User: The target is the bacterial toxin HicA.

Target sequence: MNGLLERARNNPQSFTFRELQQLAEKAGFRLRRIRGSHHVYSRKGVVEIINLQPKGRMAKPYQVRQVVGLIDKYGLLKEK

Starting nanobody: QVQLVESGGGSVQAGGSLRLSCVASGDTSSIKSYGWFRQAPGKEREGVAALNVISRNTYYADSVKGRFTVSLDNAKNTVYLQMNSLKPEDTALYYCAARTRLYYLSLRPERYDYWGQGTQVTVSA

Predicted structure:
């Protein structure tokens, strides 16, 4: 599982939108609403709200980097 | 340029409790997470608990979950490990460690930049 996070960190342009959603969900973010193509996520204990929007089937690299940044800032994923 | 000093170790009978303390000094504003580790004779050093300084999110080894609690008094630069329901298998030298990079929580010792010298915990049957 840390392999997905490490790929997001090192190669954000390779992410599909579904993979980005999976990463956010694994980090405890939950989908709160969809407004058009915007998928709005939040997580208890994280003040930032994530607004994810696909580019075709792909994720936007800057949004991948945003999710990775929050995971790191708040320690949202764990390594055995 | 971070120093960590553990205290609070000792001997206790099984079922007892101990509270370990770790005082950080030096460039403490650089610390992003703390970890507690332990090493018993003949065993590899293993992660016990980790804590993110910003969120206070925690991560525990399965062997201690529900019995141990890590906490932080950031004003005193002191991280604690409350150890309840102690078992003989918890006997080990316990280390405090600090990490200065923002990164996901880890119980892997190679992820930590600074280490204390350890405090002995001995749990008799």
């Amino acid at each position: 599982m840390n392999g997905l996070l490490e790929r997001a960190r090192n190669n954000p342009q390779s992410f599909t939108f579904r993979e980005l959603q999976q990463l956010a969900e694994k980090a405890g973010f939950r989908l709160r609403r969809i407004r058009g193509s915007h998928h709005v996520y939040s997580r208890k204990g994280v003040v930032e709200i994530i607004n994810l929007q696909p580019k075709g089937r792909m994720a936007k690299p800057y949004q991948v980097r945003q999710v990775v940044g929050l995971i790191d800032k708040y320690g949202l994923l764990k390594e055995k | 340029q971070v120093q960590l000093v553990e205290s609070g170790g000792g001997s206790v009978q099984a079922g007892g409790s101990l509270r370990l303390s770790c005082v950080a000094s030096g460039d403490t504003s650089s610390i992003k997470s703390y970890g507690w580790f332990r090493q018993a004779p003949g065993k590899e050093r293993e992660g016990v608990a980790a804590l993110n300084v910003i969120s206070r999110n925690t991560y525990y080894a399965d062997s201690v979950k529900g019995r141990f609690t890590v906490s932080l008094d950031n004003a005193k630069n002191t991280v604690y490990l409350q150890m309840n329901s102690l078992k003989p298998e918890d006997t080990a030298l316990y280390y405090c460690a600090a990490r200065t990079r923002l990164y996901y929580l880890s119980l892997r010792p190679e992820r930590y930049d600074y280490w204390g010298q350890g405090t002995q915990v001995t749990v008799s049957a």

All structures and shifts in binding discussed here are predictions, not measurements.

The first design makes Tyr104Val and Arg111Asn in the binder's CDR3, numbering each chain sequentially. Tyr104 lies against target Leu5, Leu77 and Glu79 and hydrogen-bonds to Glu6, while Arg111 forms a salt bridge with Glu79. True or false: relative to the start, these changes would favor binding.

Advisor: False; they are predicted to disfavor it strongly, so the start remains the running best. No reliable bound structure emerges. Losing the ring's packing or the charge pairing could be responsible.

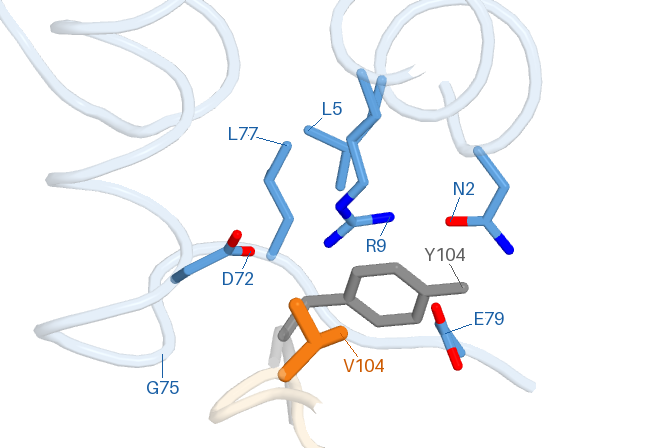
Tyr104Val is shown with the old side chain gray, the new one orange, and target residues including Leu5, Leu77 and Glu79 blue. Dashes in these pictures mark polar contacts in a single prediction; a bond that most other predictions lack is treated as absent in the text.

User: Asn57 in CDR2 hydrogen-bonds to the backbone of target Tyr74, and Leu102 in CDR3 touches target Asp72 and Lys73. How does Asn57His with Leu102Gln stack up against the running best?

Advisor: Far behind it in predicted binding. Its placement is uncertain, but histidine may miss the backbone bond, or polar glutamine may pack less well than leucine.

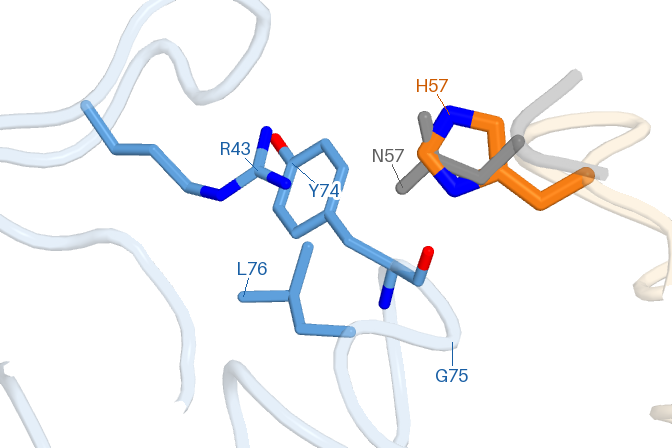
Asn57His appears with target Arg43, Tyr74 and Gly75.

User: Ser55 in CDR2 touches target Tyr74 and bonds to its backbone, while Ser106 in CDR3 touches and hydrogen-bonds to target Glu79. True or false: Ser55Ile with Ser106Asn changes binding very little.

Advisor: False; modelled binding deteriorates, and the new contacts are unclear. Isoleucine lacks a hydroxyl and asparagine is longer than serine, so either hydrogen bond could suffer.

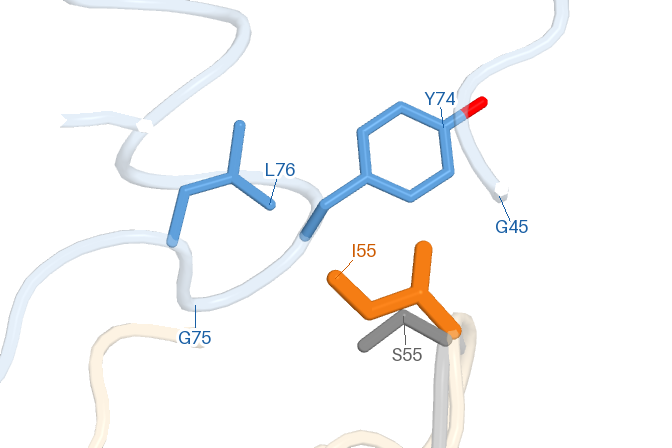
Ser55Ile is overlaid on the earlier pose beside target Tyr74 and Gly75.

User: True or false: Ser106Asn alone, replacing that serine at target Glu79, would favor binding.

Advisor: False; the computed loss is large, with no dependable pose. This suggests that serine's short reach suits Glu79 better than a bulkier amide does.

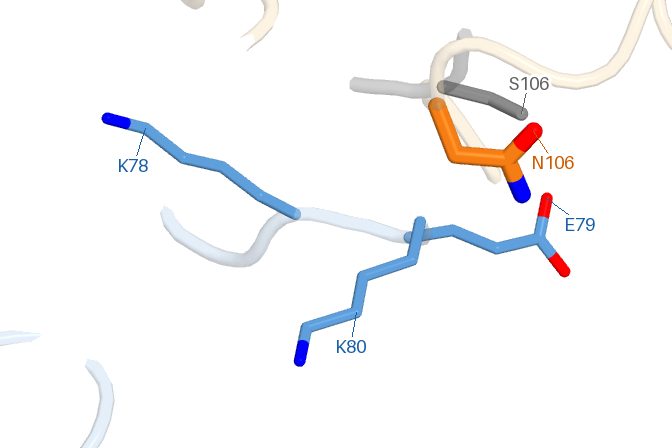
Ser106Asn is overlaid on the earlier pose near target Lys78, Glu79 and Lys80.

User: In CDR2, Ile54 rests against target Tyr74, whose backbone bonds to binder Asn57. How does Ile54Arg with Asn57Ser compare with the running best?

Advisor: Behind it in predicted binding, without a settled structure. Serine may be too short to reach that backbone, though the effects of the two changes cannot be separated.

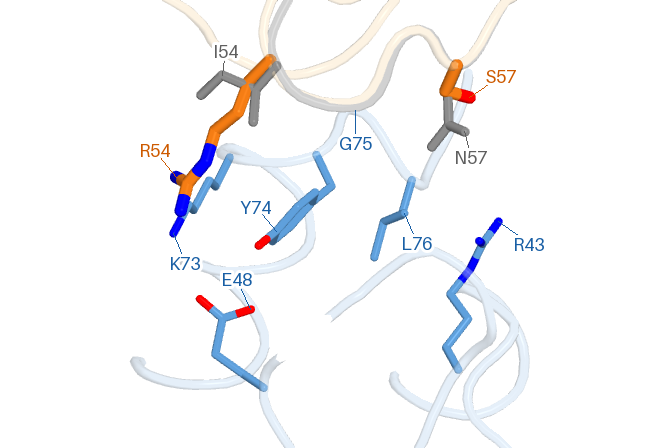
Ile54Arg and Asn57Ser are overlaid on the earlier pose near target Lys73, Tyr74 and Gly75.

User: True or false: Leu102Met, replacing the leucine against target Asp72 and Lys73, changes binding very little.

Advisor: False; binding is expected to deteriorate. Both side chains are hydrophobic and similar in size, and there are no trustworthy contacts to explain the loss in this design.

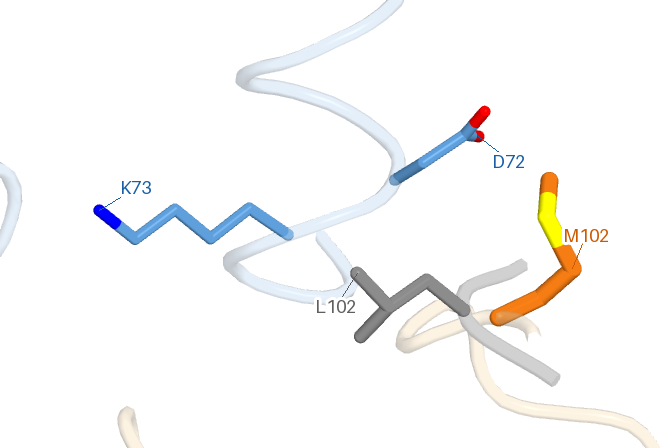
Leu102Met appears beside target Asp72 and Lys73.

User: In CDR2, Asn52 bonds to the backbone of target Lys73 and touches Tyr74 and Gly75, while binder Tyr59 lies along target Lys78 and Glu79. True or false: Asn52Phe with Tyr59Arg would favor binding.

Advisor: False; predicted binding falls sharply, and the pose is unresolved. Phenylalanine cannot make asparagine's hydrogen bond, and arginine might be repelled by target Lys78.

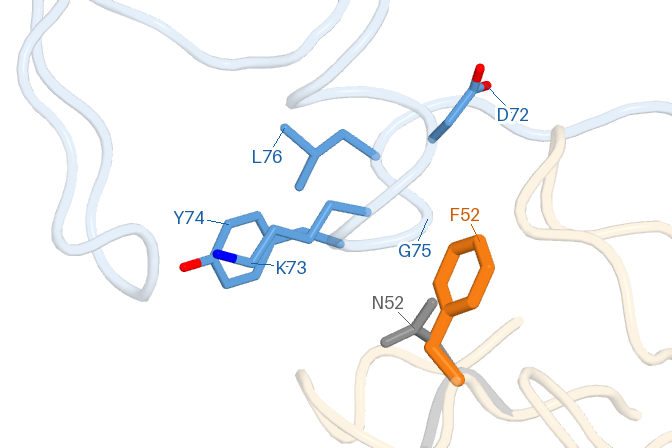
Asn52Phe is overlaid on the earlier pose by target Lys73, Tyr74 and Gly75.

User: How does Tyr104Asn, replacing the tyrosine that meets target Leu5, Glu6, Leu77 and Glu79, stack up against the running best?

Advisor: Far behind it in computed binding, with no clear placement. Asparagine can hydrogen-bond, but probably cannot cover the target's leucines as an aromatic ring does. The earlier design with valine here fits that reading.

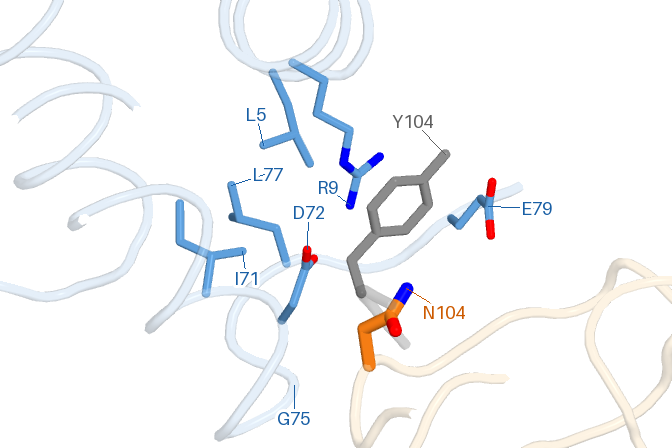
Tyr104Asn appears with target Leu5, Leu77 and Glu79.

User: Binder Asn52 and Ser55 bond to the target backbone at Lys73 and Tyr74, respectively. True or false: Asn52Leu with Ser55Ala changes binding very little.

Advisor: False; modelled binding deteriorates greatly. The contacts are uncertain, but neither new side chain can hydrogen-bond, which may leave polar backbone groups covered without partners.

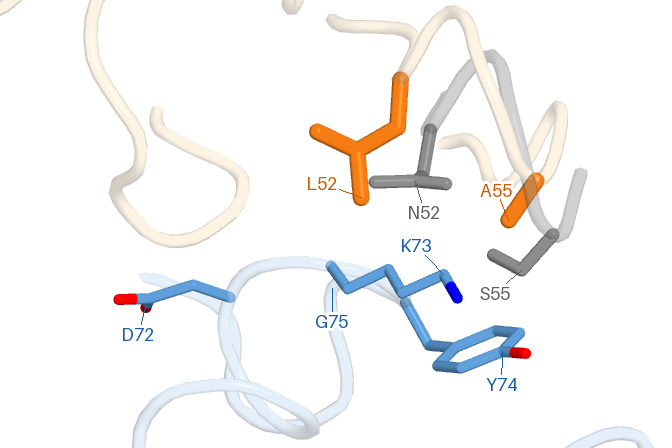
Asn52Leu and Ser55Ala appear along target Asp72 through Gly75.

User: True or false: Ile54Trp, enlarging the residue that leans on target Tyr74, would favor binding.

Advisor: False; it is predicted to disfavor binding. No convincing pose results, so it is only a guess that the broad, rigid ring fits poorly beside Tyr74.

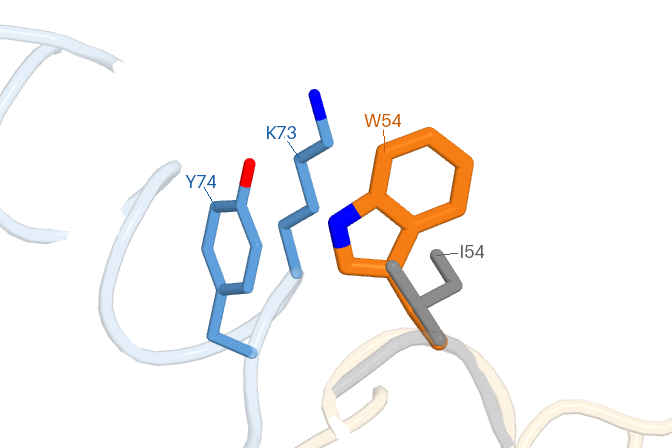
Ile54Trp is overlaid on the earlier pose beside target Lys73 and Tyr74.

User: Leu105 in CDR3 touches target Gly75 and pairs backbone to backbone with Leu77 and Glu79. How does Leu105Tyr fare against the running best?

Advisor: Far behind it in expected binding, with its position on the target undetermined. Backbone bonds need close alignment, which a larger side chain could disturb.

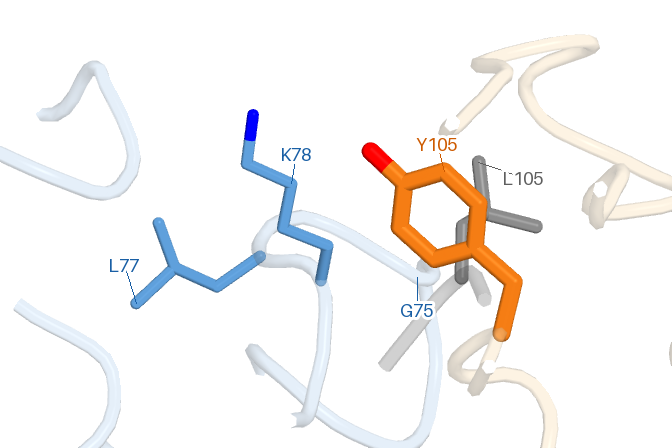
Leu105Tyr appears with target Gly75, Leu77 and Lys78.

User: Tyr103 in CDR3 hydrogen-bonds to target Glu6 and rests against Arg9. True or false: Tyr103Gly changes binding very little.

Advisor: False; predicted binding improves greatly, and this design becomes the running best. Gly103 gives up the tyrosine's contacts and forms a backbone-to-backbone hydrogen bond with target Asp72. Binder Asn57 moves its bond from the backbone of target Tyr74 to that of Gly75, and binder Arg108 gains packing against target Lys80. Glycine's small size and flexibility probably let the loop settle closer.

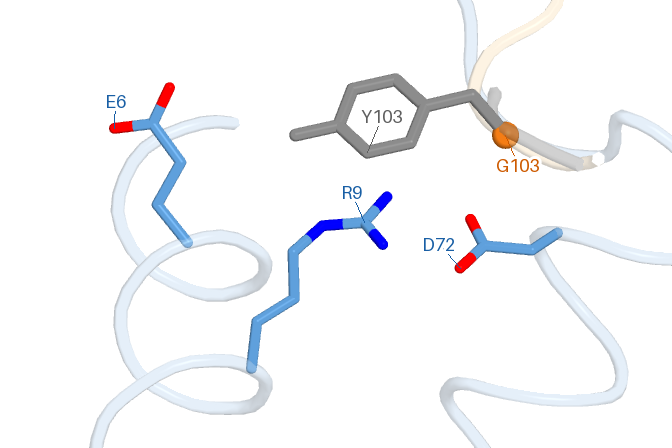
Tyr103Gly appears with target Glu6, Arg9 and Asp72.

User: With Gly103 carried forward, binder Asn52 still bonds to the backbone of target Lys73 and touches Tyr74. True or false: relative to the running best, Asn52Thr would favor binding.

Advisor: False; it is computed to disfavor binding strongly. Thr52 only grazes target Gly75. Binder Ser55 shifts its bond from the backbone of target Tyr74 to that of Lys73, while binder Ile54 and Leu102 lose their packing against Tyr74 and Lys73, respectively. New bonds from binder Asn57 to the Tyr74 backbone and binder Tyr104 to target Asn2 apparently do not compensate. Asparagine's amide likely anchors this patch, consistent with the phenylalanine and leucine designs.

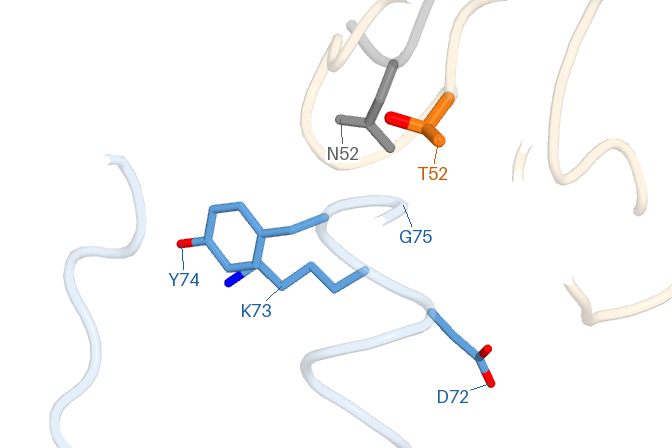
Asn52Thr appears with target Lys73, Tyr74 and Gly75.

User: How does Gly103Arg, replacing the glycine bonded to the backbone of target Asp72, stack up against the running best?

Advisor: Far behind it in predicted binding. That bond disappears, and arginine presses against target Arg9, another positive charge. Binder Tyr59 gains a bond to the backbone of target Glu79 while binder Leu107 loses its own, and binder Arg108 loses packing against target Lys80. Bulk probably holds the loop away, as with tyrosine, and repulsion may add to the cost.

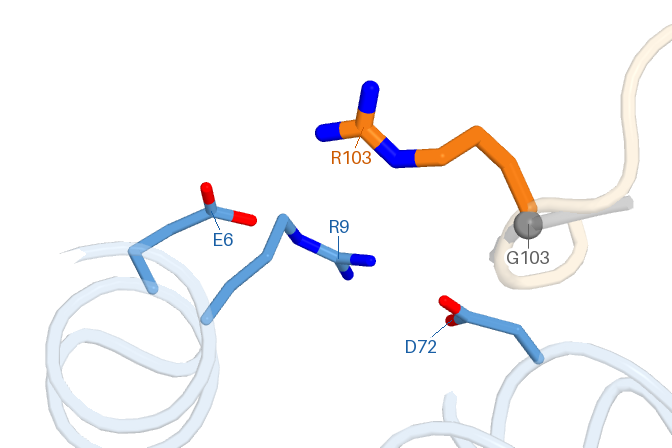
Gly103Arg appears with target Glu6, Arg9 and Asp72.

User: In CDR3, Leu107 pairs its backbone with that of target Glu79, and binder Arg111 forms a salt bridge to the same glutamate. True or false: Leu107Trp with Arg111Glu changes binding very little.

Advisor: False; modelled binding deteriorates severely, leaving no credible pose. The charge reversal probably repels Glu79, and tryptophan may also crowd the loop.

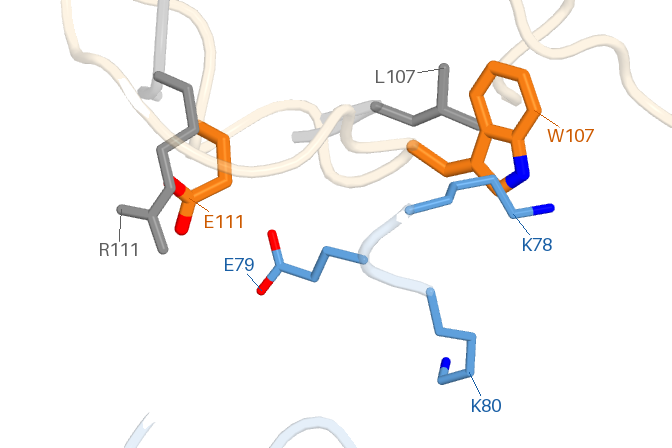
Leu107Trp and Arg111Glu appear near target Lys78, Glu79 and Lys80.

User: True or false: Arg111Lys, which keeps the positive charge facing target Glu79, would favor binding.

Advisor: False; it is expected to disfavor binding. Lysine retains the salt bridge, but binder Arg108 loses its own bridge to Glu79. Arginine's broad, forked tip may hold the glutamate where both partners can reach it.

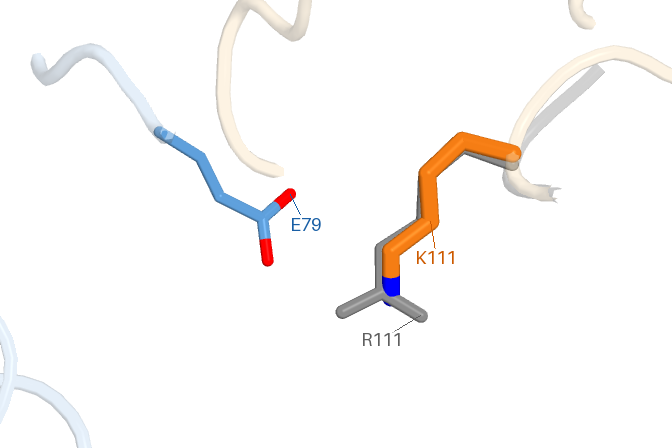
Arg111Lys appears beside target Glu79.

User: Binder Ile54 now touches target Lys73 and Tyr74, and binder Leu102 touches target Asp72 and Lys73. How does Ile54Arg with Leu102Met stack up against the running best?

Advisor: Ahead of it in predicted binding, so both changes are kept. Each new residue touches the same neighbors as before, although Arg54 brings its positive charge near target Lys73, and binder Asn52 loses its bond to that lysine's backbone. These contacts do not explain the gain. Both changes appeared in losing designs earlier, so their effect may depend on each other or on Gly103.

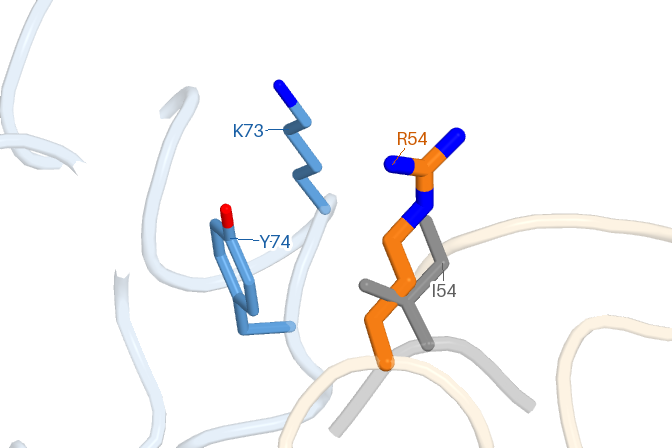
Ile54Arg appears beside target Lys73 and Tyr74.

User: Which design is best overall?

Advisor: The one carrying Ile54Arg, Leu102Met and Tyr103Gly, which has a confidently modelled interface and is predicted to bind far better than the start.

Final sequence: QVQLVESGGGSVQAGGSLRLSCVASGDTSSIKSYGWFRQAPGKEREGVAALNVRSRNTYYADSVKGRFTVSLDNAKNTVYLQMNSLKPEDTALYYCAARTRMGYLSLRPERYDYWGQGTQVTVSA

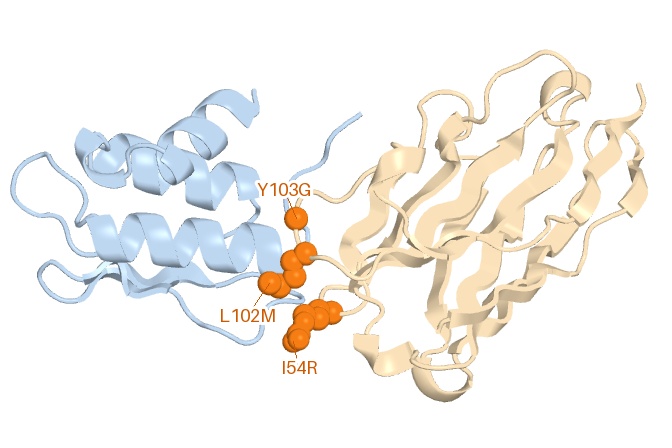
The final complex shows the target in pale blue and the binder in pale orange, with side chains that differ from the start as orange spheres.

User: What does this target want from a binder?

Advisor: The predictions favor a binder that follows the target's C-terminal stretch, Asp72 to Lys80, and hydrogen-bonds to its backbone. In CDR3, that means glycine at 103 to approach target Asp72, tyrosine at 104 to cover Leu5 and Leu77 and bond to Glu6, and leucine at 105 with its backbone paired to the target's. Target Glu79 is best met by a small hydroxyl at binder position 106 and arginines at 108 and 111.

In CDR2, they favor compact polar side chains, Asn52, Ser55 and Asn57, along the backbone of target Tyr74 and Gly75, with binder Tyr59 against the target's tail. Binder Arg54 and Met102 are supported only as a pair alongside Gly103.

The predictions argue against bulk at 103, 105 or 106, tryptophan at 54, a small residue at 104, and replacing Asn52 or Arg111, even with something chemically similar.